User: The target is the bacterial ribonuclease VapC: MTVVVDASVVVAALVDAGSAGTWAEDLLQSEPLAAPHLMPVEAANIVRRAAIAGDISTDVAALAHMDLVTLPVELFPYEPFAPRVWELHRNLTAYEAWYVSLAEALGASLATLDGRLRRSSGPRCRFLAPANRPSRRPKAQ

The starting design is a 66-residue minibinder: PPTAAETMAAIRRMIDRVGDEETRRRVSRSLGRLEGWVAQEGTETEENREIFAAYIEQIVKIIRAA

Predicted starting complex, target first:
Amino acid sequence: MTVVVDASVVVAALVDAGSAGTWAEDLLQSEPLAAPHLMPVEAANIVRRAAIAGDISTDVAALAHMDLVTLPVELFPYEPFAPRVWELHRNLTAYEAWYVSLAEALGASLATLDGRLRRSSGPRCRFLAPANRPSRRPKAQ
Amino acid sequence: PPTAAETMAAIRRMIDRVGDEETRRRVSRSLGRLEGWVAQEGTETEENREIFAAYIEQIVKIIRAA
Repeated sequence: MTVVVDASVVVAALVDAGSAGTWAEDLLQSEPLAAPHLMPVEAANIVRRAAIAGDISTDVAALAHMDLVTLPVELFPYEPFAPRVWELHRNLTAYEAWYVSLAEALGASLATLDGRLRRSSGPRCRFLAPANRPSRRPKAQ
Repeated sequence: PPTAAETMAAIRRMIDRVGDEETRRRVSRSLGRLEGWVAQEGTETEENREIFAAYIEQIVKIIRAA
């Protein structure tokens, strides 16, 4: 069953050694993946910031970026989702709304580590998250 | 020259000797992703050989730093 993955989940799979990372890696290996075209750019920027902050080494960041570029994920353009994104704009950023709109259109769940997004009003998709709410890694989120 | 499969098997043996568990898990995950990519894309084109080589080089770099 296809799952829409946001950048937070992807980055957790690539660099997080804790339980969120284990959960994310298992998800990426077991399901077909979809995301907006923006997802790899967002993920790369999170990895970049983590490396600059010293939260991960330059070498770990480089490996994570290679993993990201080779990740089998179906990427979708913005334009088909623009009307639904705009319906959601009062409650969600355009970035968030693009992920939600894609999940709705595919009949897929949206995997995210963002508790605020999962609790927001407006989305009509189901969400996937770790069973517990572990401490978030500050730079991976 | 070694094949992609022979190279990855040699890297797997290097990973097994890494003492630091976090490092070992990280590079093992990445090698598994590379193995999957090779199975799907192959390494016959110049582009794919370059991607494979760069990936291997980065894994080895992390192992040696551990």

How does it sit on the target?

Expert: Every structure here, and every gain, loss or tie, is computed rather than measured. The binder uses its second and third helices. On helix 2, Arg33 forms salt bridges with target Glu25 and Asp67, Ser30 hydrogen-bonds to that same aspartate, and Trp37 rests on target Thr70. On helix 3, Tyr55 lies across target Leu63, Met66, Asp67 and Thr70, while the binder's Gln58, Lys61 and Ile62 gather around target Asp59.

User: Taking this design as the current lead, is complex formation favoured or disfavoured by the binder mutation p.Gln40Arg?

Expert: Favoured, in the prediction, and the variant becomes the current lead. Gln40, on helix 2, has no steady contact with the target. Arginine hydrogen-bonds to the backbone of target Thr70 and lies against target Pro72, so its greater reach seems to extend the interface.

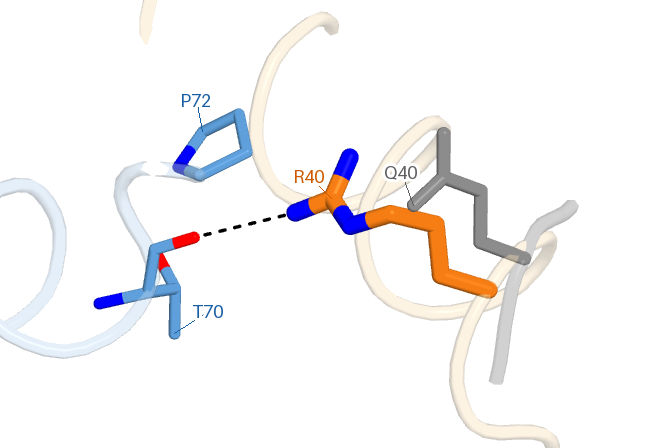
The p.Gln40Arg site beside target Thr70 and Pro72, with the old side chain gray, the new one orange and target residues blue. Here and below, any dashes link polar atoms that lie close in one sampled model; the text follows the consensus of the predictions, so the two can differ.

User: Should p.Val27Trp be avoided?

Expert: Yes, predicted binding drops sharply. Val27, on helix 2, makes no lasting target contact, and with tryptophan there the binder cannot be placed reliably. The bulky ring may disrupt the packing of the binder's helices or crowd the interface.

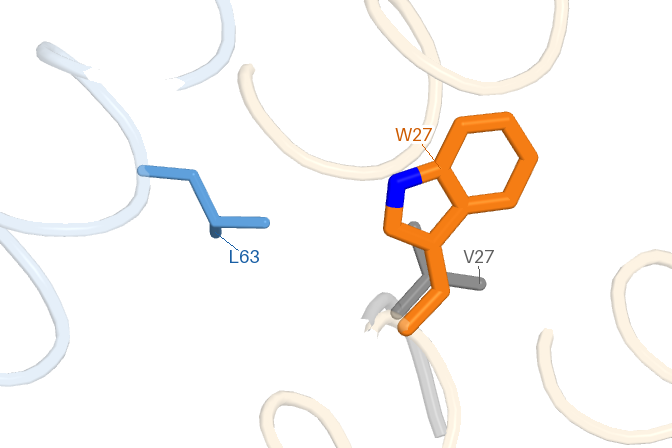
The p.Val27Trp site with target Leu63.

User: Does the p.Glu22Asp variant bind more tightly or more loosely than the current lead?

Expert: Neither; it is expected to bind about as well, and Glu22 stays. This helix 2 glutamate leans on Ala17 in a target loop, which the shorter aspartate only grazes. That contact appears to contribute little.

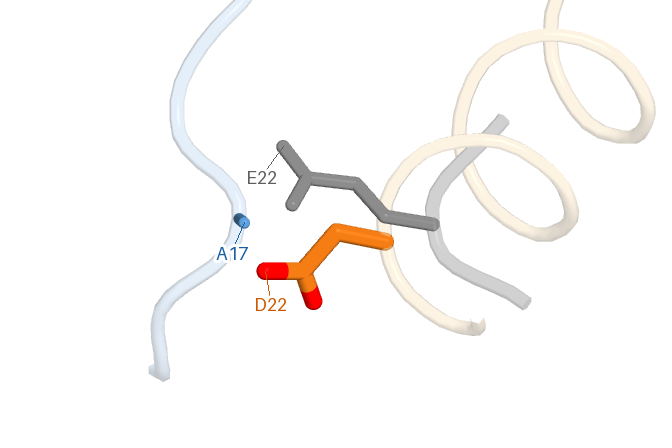
The p.Glu22Asp site with target Ala17.

User: Is p.Tyr55Leu deleterious to binding?

Expert: Yes, it is predicted to be deleterious. From helix 3, Tyr55 covers target Leu63, Met66, Asp67 and Thr70 and hydrogen-bonds to the aspartate and threonine. Leucine retains only the contact with target Met66. It has neither the broad ring nor the hydroxyl, which probably makes it a poor match for this partly greasy, partly polar patch.

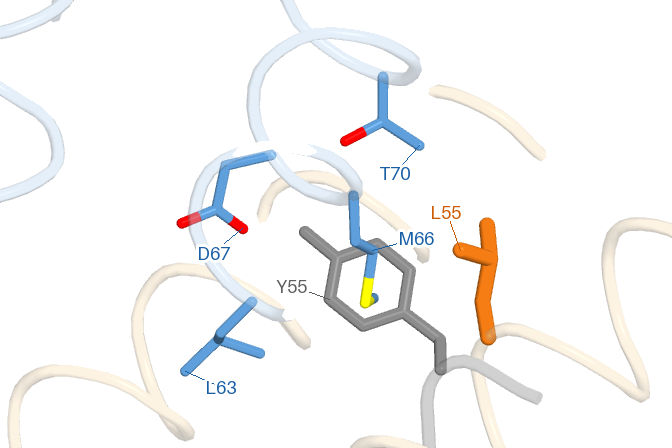
The p.Tyr55Leu site with target Leu63, Met66, Asp67 and Thr70.

User: Does p.Trp37Ser favour or disfavour the complex?

Expert: It disfavours the modelled complex. Trp37, on helix 2, lies against target Thr70, whereas serine finds no regular partner. The small side chain presumably leaves bare a surface that the indole ring covers.

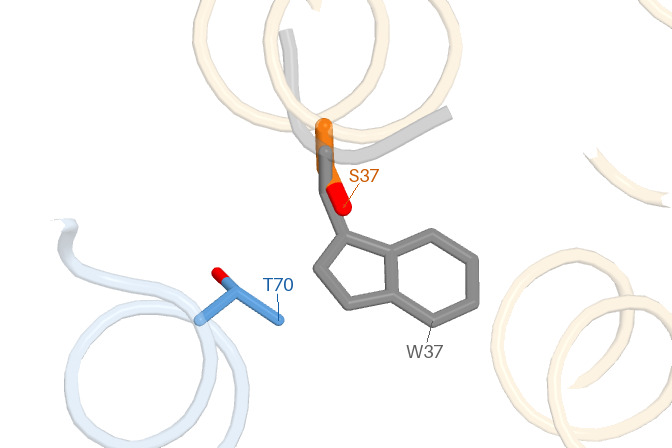
The p.Trp37Ser site with target Thr70.

User: Is p.Arg29Pro a mutation to avoid?

Expert: Yes, computed binding falls steeply. Arg29 sits against target Glu25, and the proline variant has no dependable bound arrangement. Proline lacks the backbone amide hydrogen that a helix relies on, so it may distort helix 2, which carries much of the interface.

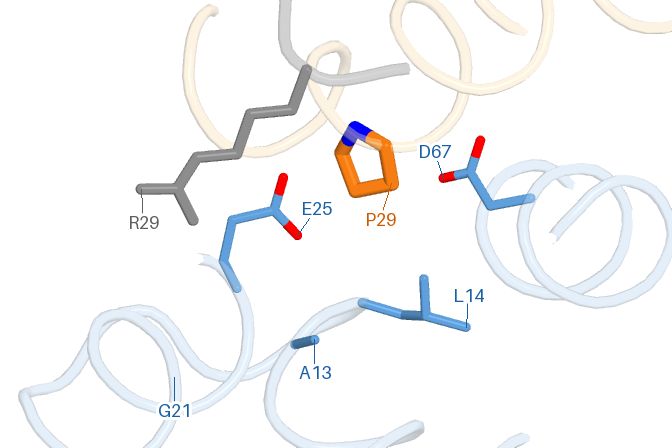
The p.Arg29Pro variant laid onto the earlier design's pose, with target Ala13, Leu14, Gly21, Glu25 and Asp67.

User: With p.Ile62Val, is binding tighter or looser than in the current lead?

Expert: Tighter, by prediction, so Val62 joins Arg40 in the current lead. At this helix 3 position, isoleucine and valine both touch target Asp59, Val60 and Leu63. The contacts therefore do not explain the gain, although the smaller branched side chain might fit more comfortably.

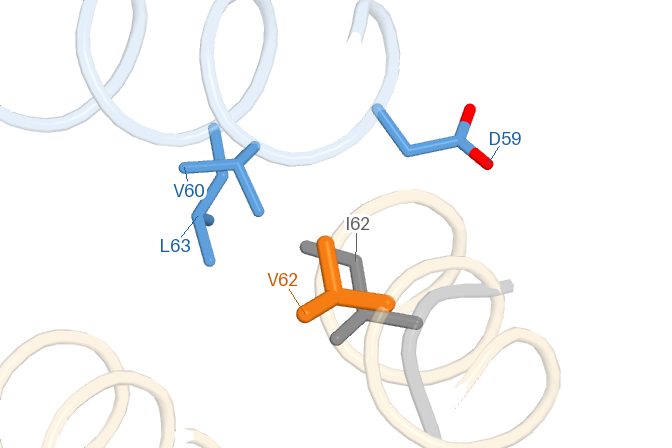
The p.Ile62Val site with target Asp59, Val60 and Leu63.

User: At the same position, is p.Val62Asn deleterious?

Expert: No, it is computed to be neutral, and valine is retained. Asparagine still touches target Asp59 and Leu63 and adds a hydrogen bond to the aspartate's backbone, but leaves target Val60. Elsewhere, binder Arg26 loses its bond to the backbone of target Val15, and binder Gln58 loses its hold on target Asp59 and Ala62. The gain and the losses may cancel.

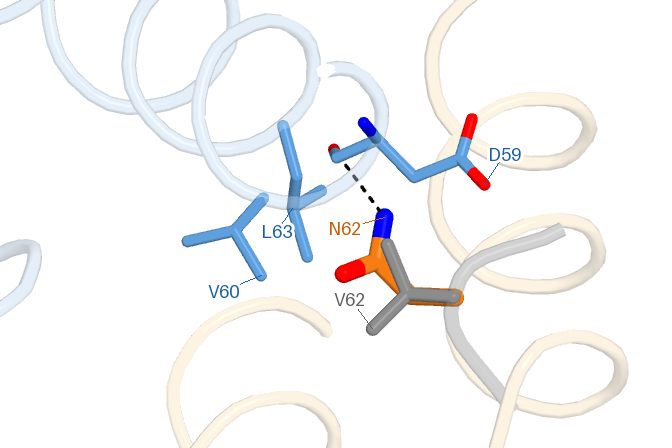
The p.Val62Asn site with target Asp59, Val60 and Leu63.

User: Is complex formation favoured or disfavoured by p.Tyr55Phe?

Expert: Disfavoured, according to the prediction. Phenylalanine keeps tyrosine's packing against target Leu63, Met66, Asp67 and Thr70, but cannot hydrogen-bond to the aspartate or threonine. Because only the hydroxyl is removed, this step suggests that those polar interactions matter in their own right.

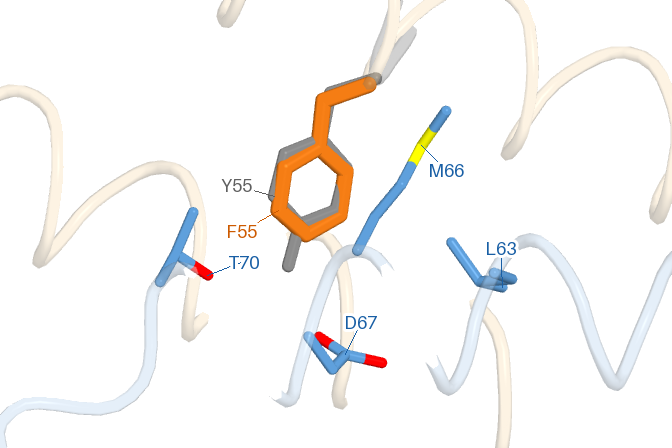
The p.Tyr55Phe site with target Leu63, Met66, Asp67 and Thr70.

User: Should p.Ser30Arg be avoided?

Expert: Yes, modelled binding is far weaker. Ser30, on helix 2, touches target Leu63 and hydrogen-bonds to target Asp67. Arginine forms salt bridges with target Glu25 and Asp67 and bonds to the backbone of target Ala13 and Leu14, while binder Arg29 gains a salt bridge to that glutamate. However, binder Glu22 parts from target Ala17, and binder Gln58 from target Asp59 and Met66. A long side chain in a snug site may pry apart the interface on either side, despite attractive local contacts.

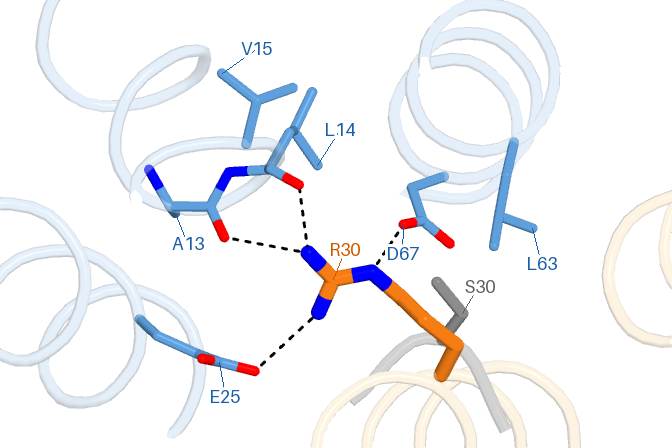
The p.Ser30Arg site with target Ala13, Leu14, Val15, Glu25, Leu63 and Asp67.

User: Does the p.Arg40Val variant hold the target more tightly or more loosely than the current lead?

Expert: More loosely, as modelled. Arginine's hydrogen bond to the backbone of target Thr70 and its contact with target Pro72 both disappear. Valine is probably too short to reach, and its side chain cannot donate a hydrogen bond.

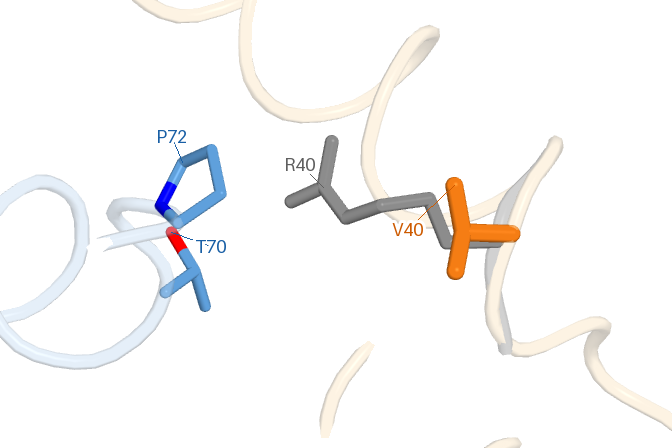
The p.Arg40Val site with target Thr70 and Pro72.

User: Is p.Arg29Glu deleterious to binding?

Expert: Yes, the predicted harm is large. Glutamate lies against target Glu25 just as arginine does, but now brings negative charges close together. Repulsion is a likely cause, and would make this a different problem from the backbone strain suspected with proline.

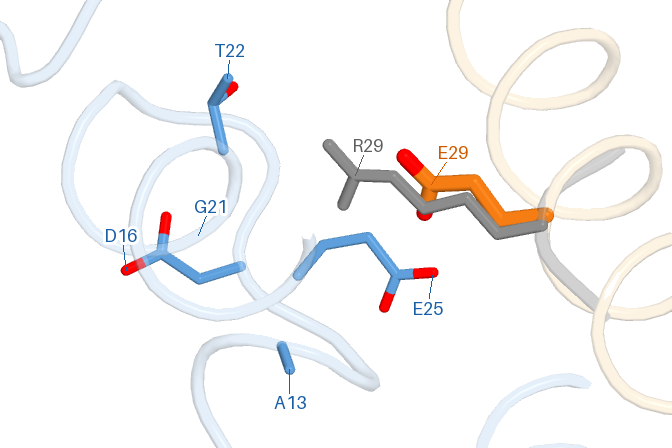
The p.Arg29Glu site with target Ala13, Asp16, Gly21, Thr22 and Glu25.

User: Does p.Arg40Glu favour or disfavour complex formation?

Expert: It is predicted to disfavour it strongly. Glutamate keeps none of arginine's contacts with target Thr70 and Pro72. Valine loses them too at a smaller cost, so the extra penalty may come from presenting a negative charge to an already acidic target face.

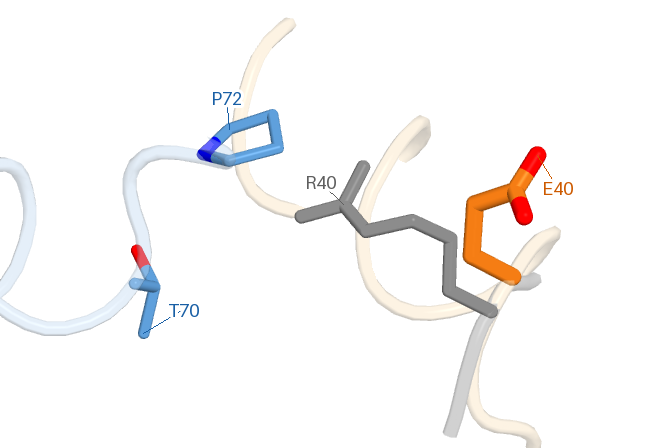
The p.Arg40Glu site with target Thr70 and Pro72.

User: Should p.Gln58Val be avoided?

Expert: Not necessarily; it is neutral in the prediction, though the current lead keeps Gln58. This helix 3 glutamine bonds to the backbone of target Asp59 and touches target Ala62, Leu63 and Met66, of which valine retains the alanine and leucine. Meanwhile, binder Arg26 trades its bond to target Val15 for contact with target Leu63. Nonpolar packing seems able to compensate here.

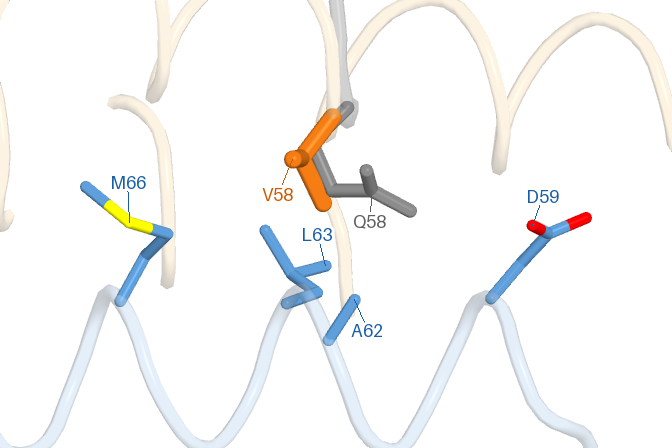
The p.Gln58Val site with target Asp59, Ala62, Leu63 and Met66.

User: Is binding tighter or looser with p.Arg26His?

Expert: It is expected to be looser than in the current lead. Arg26, on helix 2, bonds to the backbone of target Val15 and rests on target Val60. Histidine keeps the latter contact but bonds to the backbone of target Leu14 instead. Such similar contacts leave the loss largely unexplained.

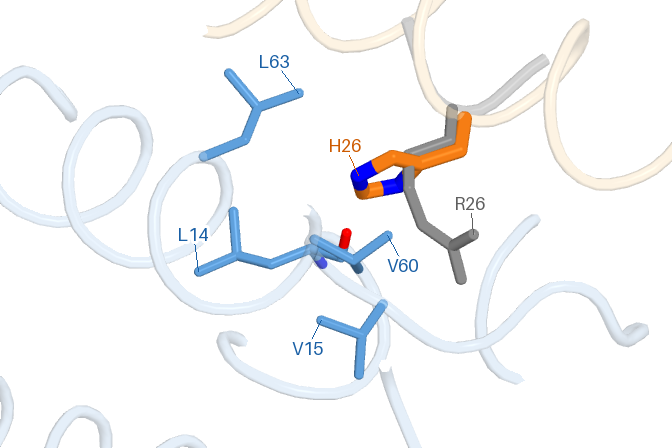
The p.Arg26His site with target Leu14, Val15, Val60 and Leu63.

User: Is p.Arg33Lys deleterious?

Expert: Yes, computed binding suffers severely. In the current lead, Arg33 reaches from helix 2 to form salt bridges with target Glu25 and Asp67 and a hydrogen bond to the backbone of target Ala13. Lysine merely rests against the aspartate, and a new salt bridge from binder Arg29 to target Glu25 does not make up the difference. Positive charge alone appears insufficient: arginine's flat guanidinium group can engage several partners in a way that lysine's amine does not here.

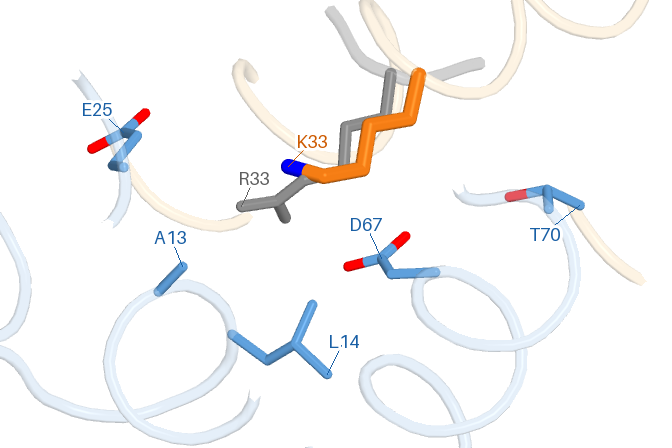
The p.Arg33Lys site with target Ala13, Leu14, Glu25, Asp67 and Thr70.

User: Is the complex favoured or disfavoured by p.Arg26Phe?

Expert: Neither; predicted formation is about unchanged, and Arg26 stays. Phenylalanine gives up the bond to the backbone of target Val15, but touches target Leu63 as well as Val60. Added hydrophobic contact may offset the lost bond, a compensation that histidine does not show. Positive charge seems dispensable at this position.

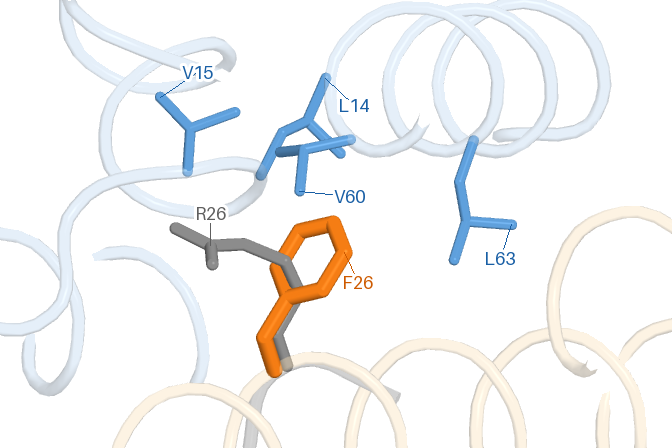
The p.Arg26Phe site with target Leu14, Val15, Val60 and Leu63.

User: Should p.Arg40Lys be avoided?

Expert: Yes, predicted binding drops. Lysine preserves the charge but, unlike arginine, settles on neither target Thr70 nor Pro72. Together with the glutamine, valine and glutamate results, this suggests that the site rewards arginine's reach and hydrogen-bonding geometry.

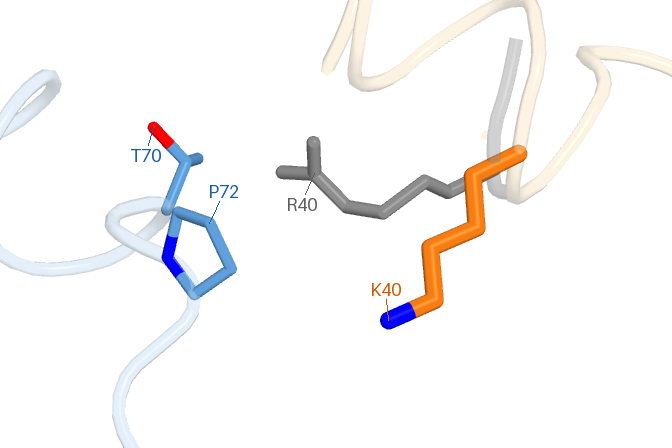
The p.Arg40Lys site with target Thr70 and Pro72.

User: Does the p.Ile51Phe variant bind more tightly or more loosely than the current lead?

Expert: More tightly, in the prediction, and the mutation is carried forward. Ile51, on helix 3, has no persistent target contact, whereas phenylalanine reaches target Val69 and Thr70. Binder Tyr55 stops packing against target Asp67, though it still hydrogen-bonds to it. The newly covered surface plausibly outweighs that loss.

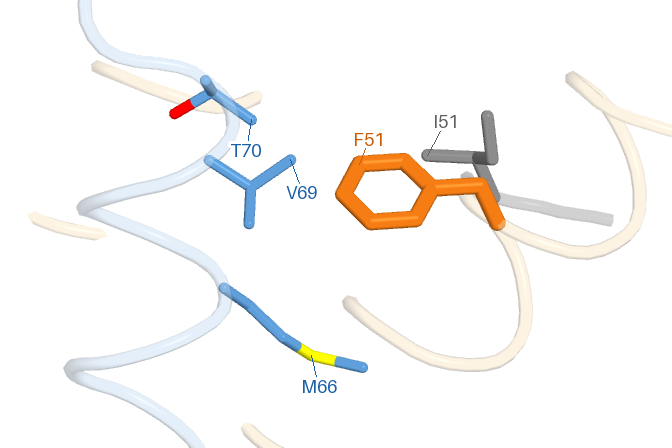
The p.Ile51Phe site with target Met66, Val69 and Thr70.

User: Which design ranks highest overall?

Expert: The one carrying p.Gln40Arg/p.Ile51Phe/p.Ile62Val. It is predicted to bind far better than the starting design, and its interface is modelled with confidence.

Its sequence is: PPTAAETMAAIRRMIDRVGDEETRRRVSRSLGRLEGWVAREGTETEENREFFAAYIEQIVKVIRAA

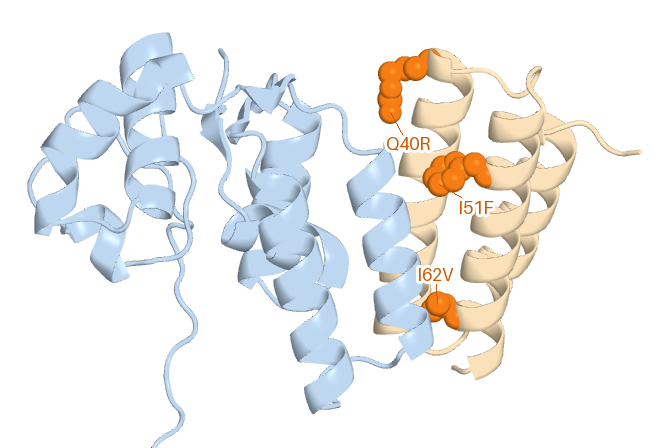
The whole final complex, with the target pale blue, the binder pale orange and the side chains that differ from the start as orange spheres.

User: What does this target want from a binder?

Expert: The predictions favour a binder that meets the target's acidic Glu25 and Asp67 with well-placed polar groups and covers the nonpolar surface nearby. On binder helix 2, that means arginine at 33 to bridge the acids, a small hydrogen-bonding serine at 30, and arginine at 29. Further along, they favour tryptophan at 37 against target Thr70, and arginine at 40 to reach that threonine's backbone and target Pro72.

On binder helix 3, they favour phenylalanine at 51 over target Val69 and Thr70, tyrosine at 55 with its hydroxyl intact, and a compact side chain at 62, where valine beats isoleucine and asparagine does about as well as valine. There is latitude elsewhere in the binder too: position 22 accepts aspartate, 58 accepts valine, and 26 accepts phenylalanine, though histidine fares worse.

The largest predicted losses come from glutamate at binder positions 29 or 40, proline at 29, tryptophan at 27, arginine at 30 and lysine at 33. Serine at 37, valine or lysine at 40, and leucine or phenylalanine at 55 are also disfavoured. In these predictions, keeping a charge or adding local contacts does not guarantee good binding; the side chain also seems to need a shape that fits without displacing its neighbours.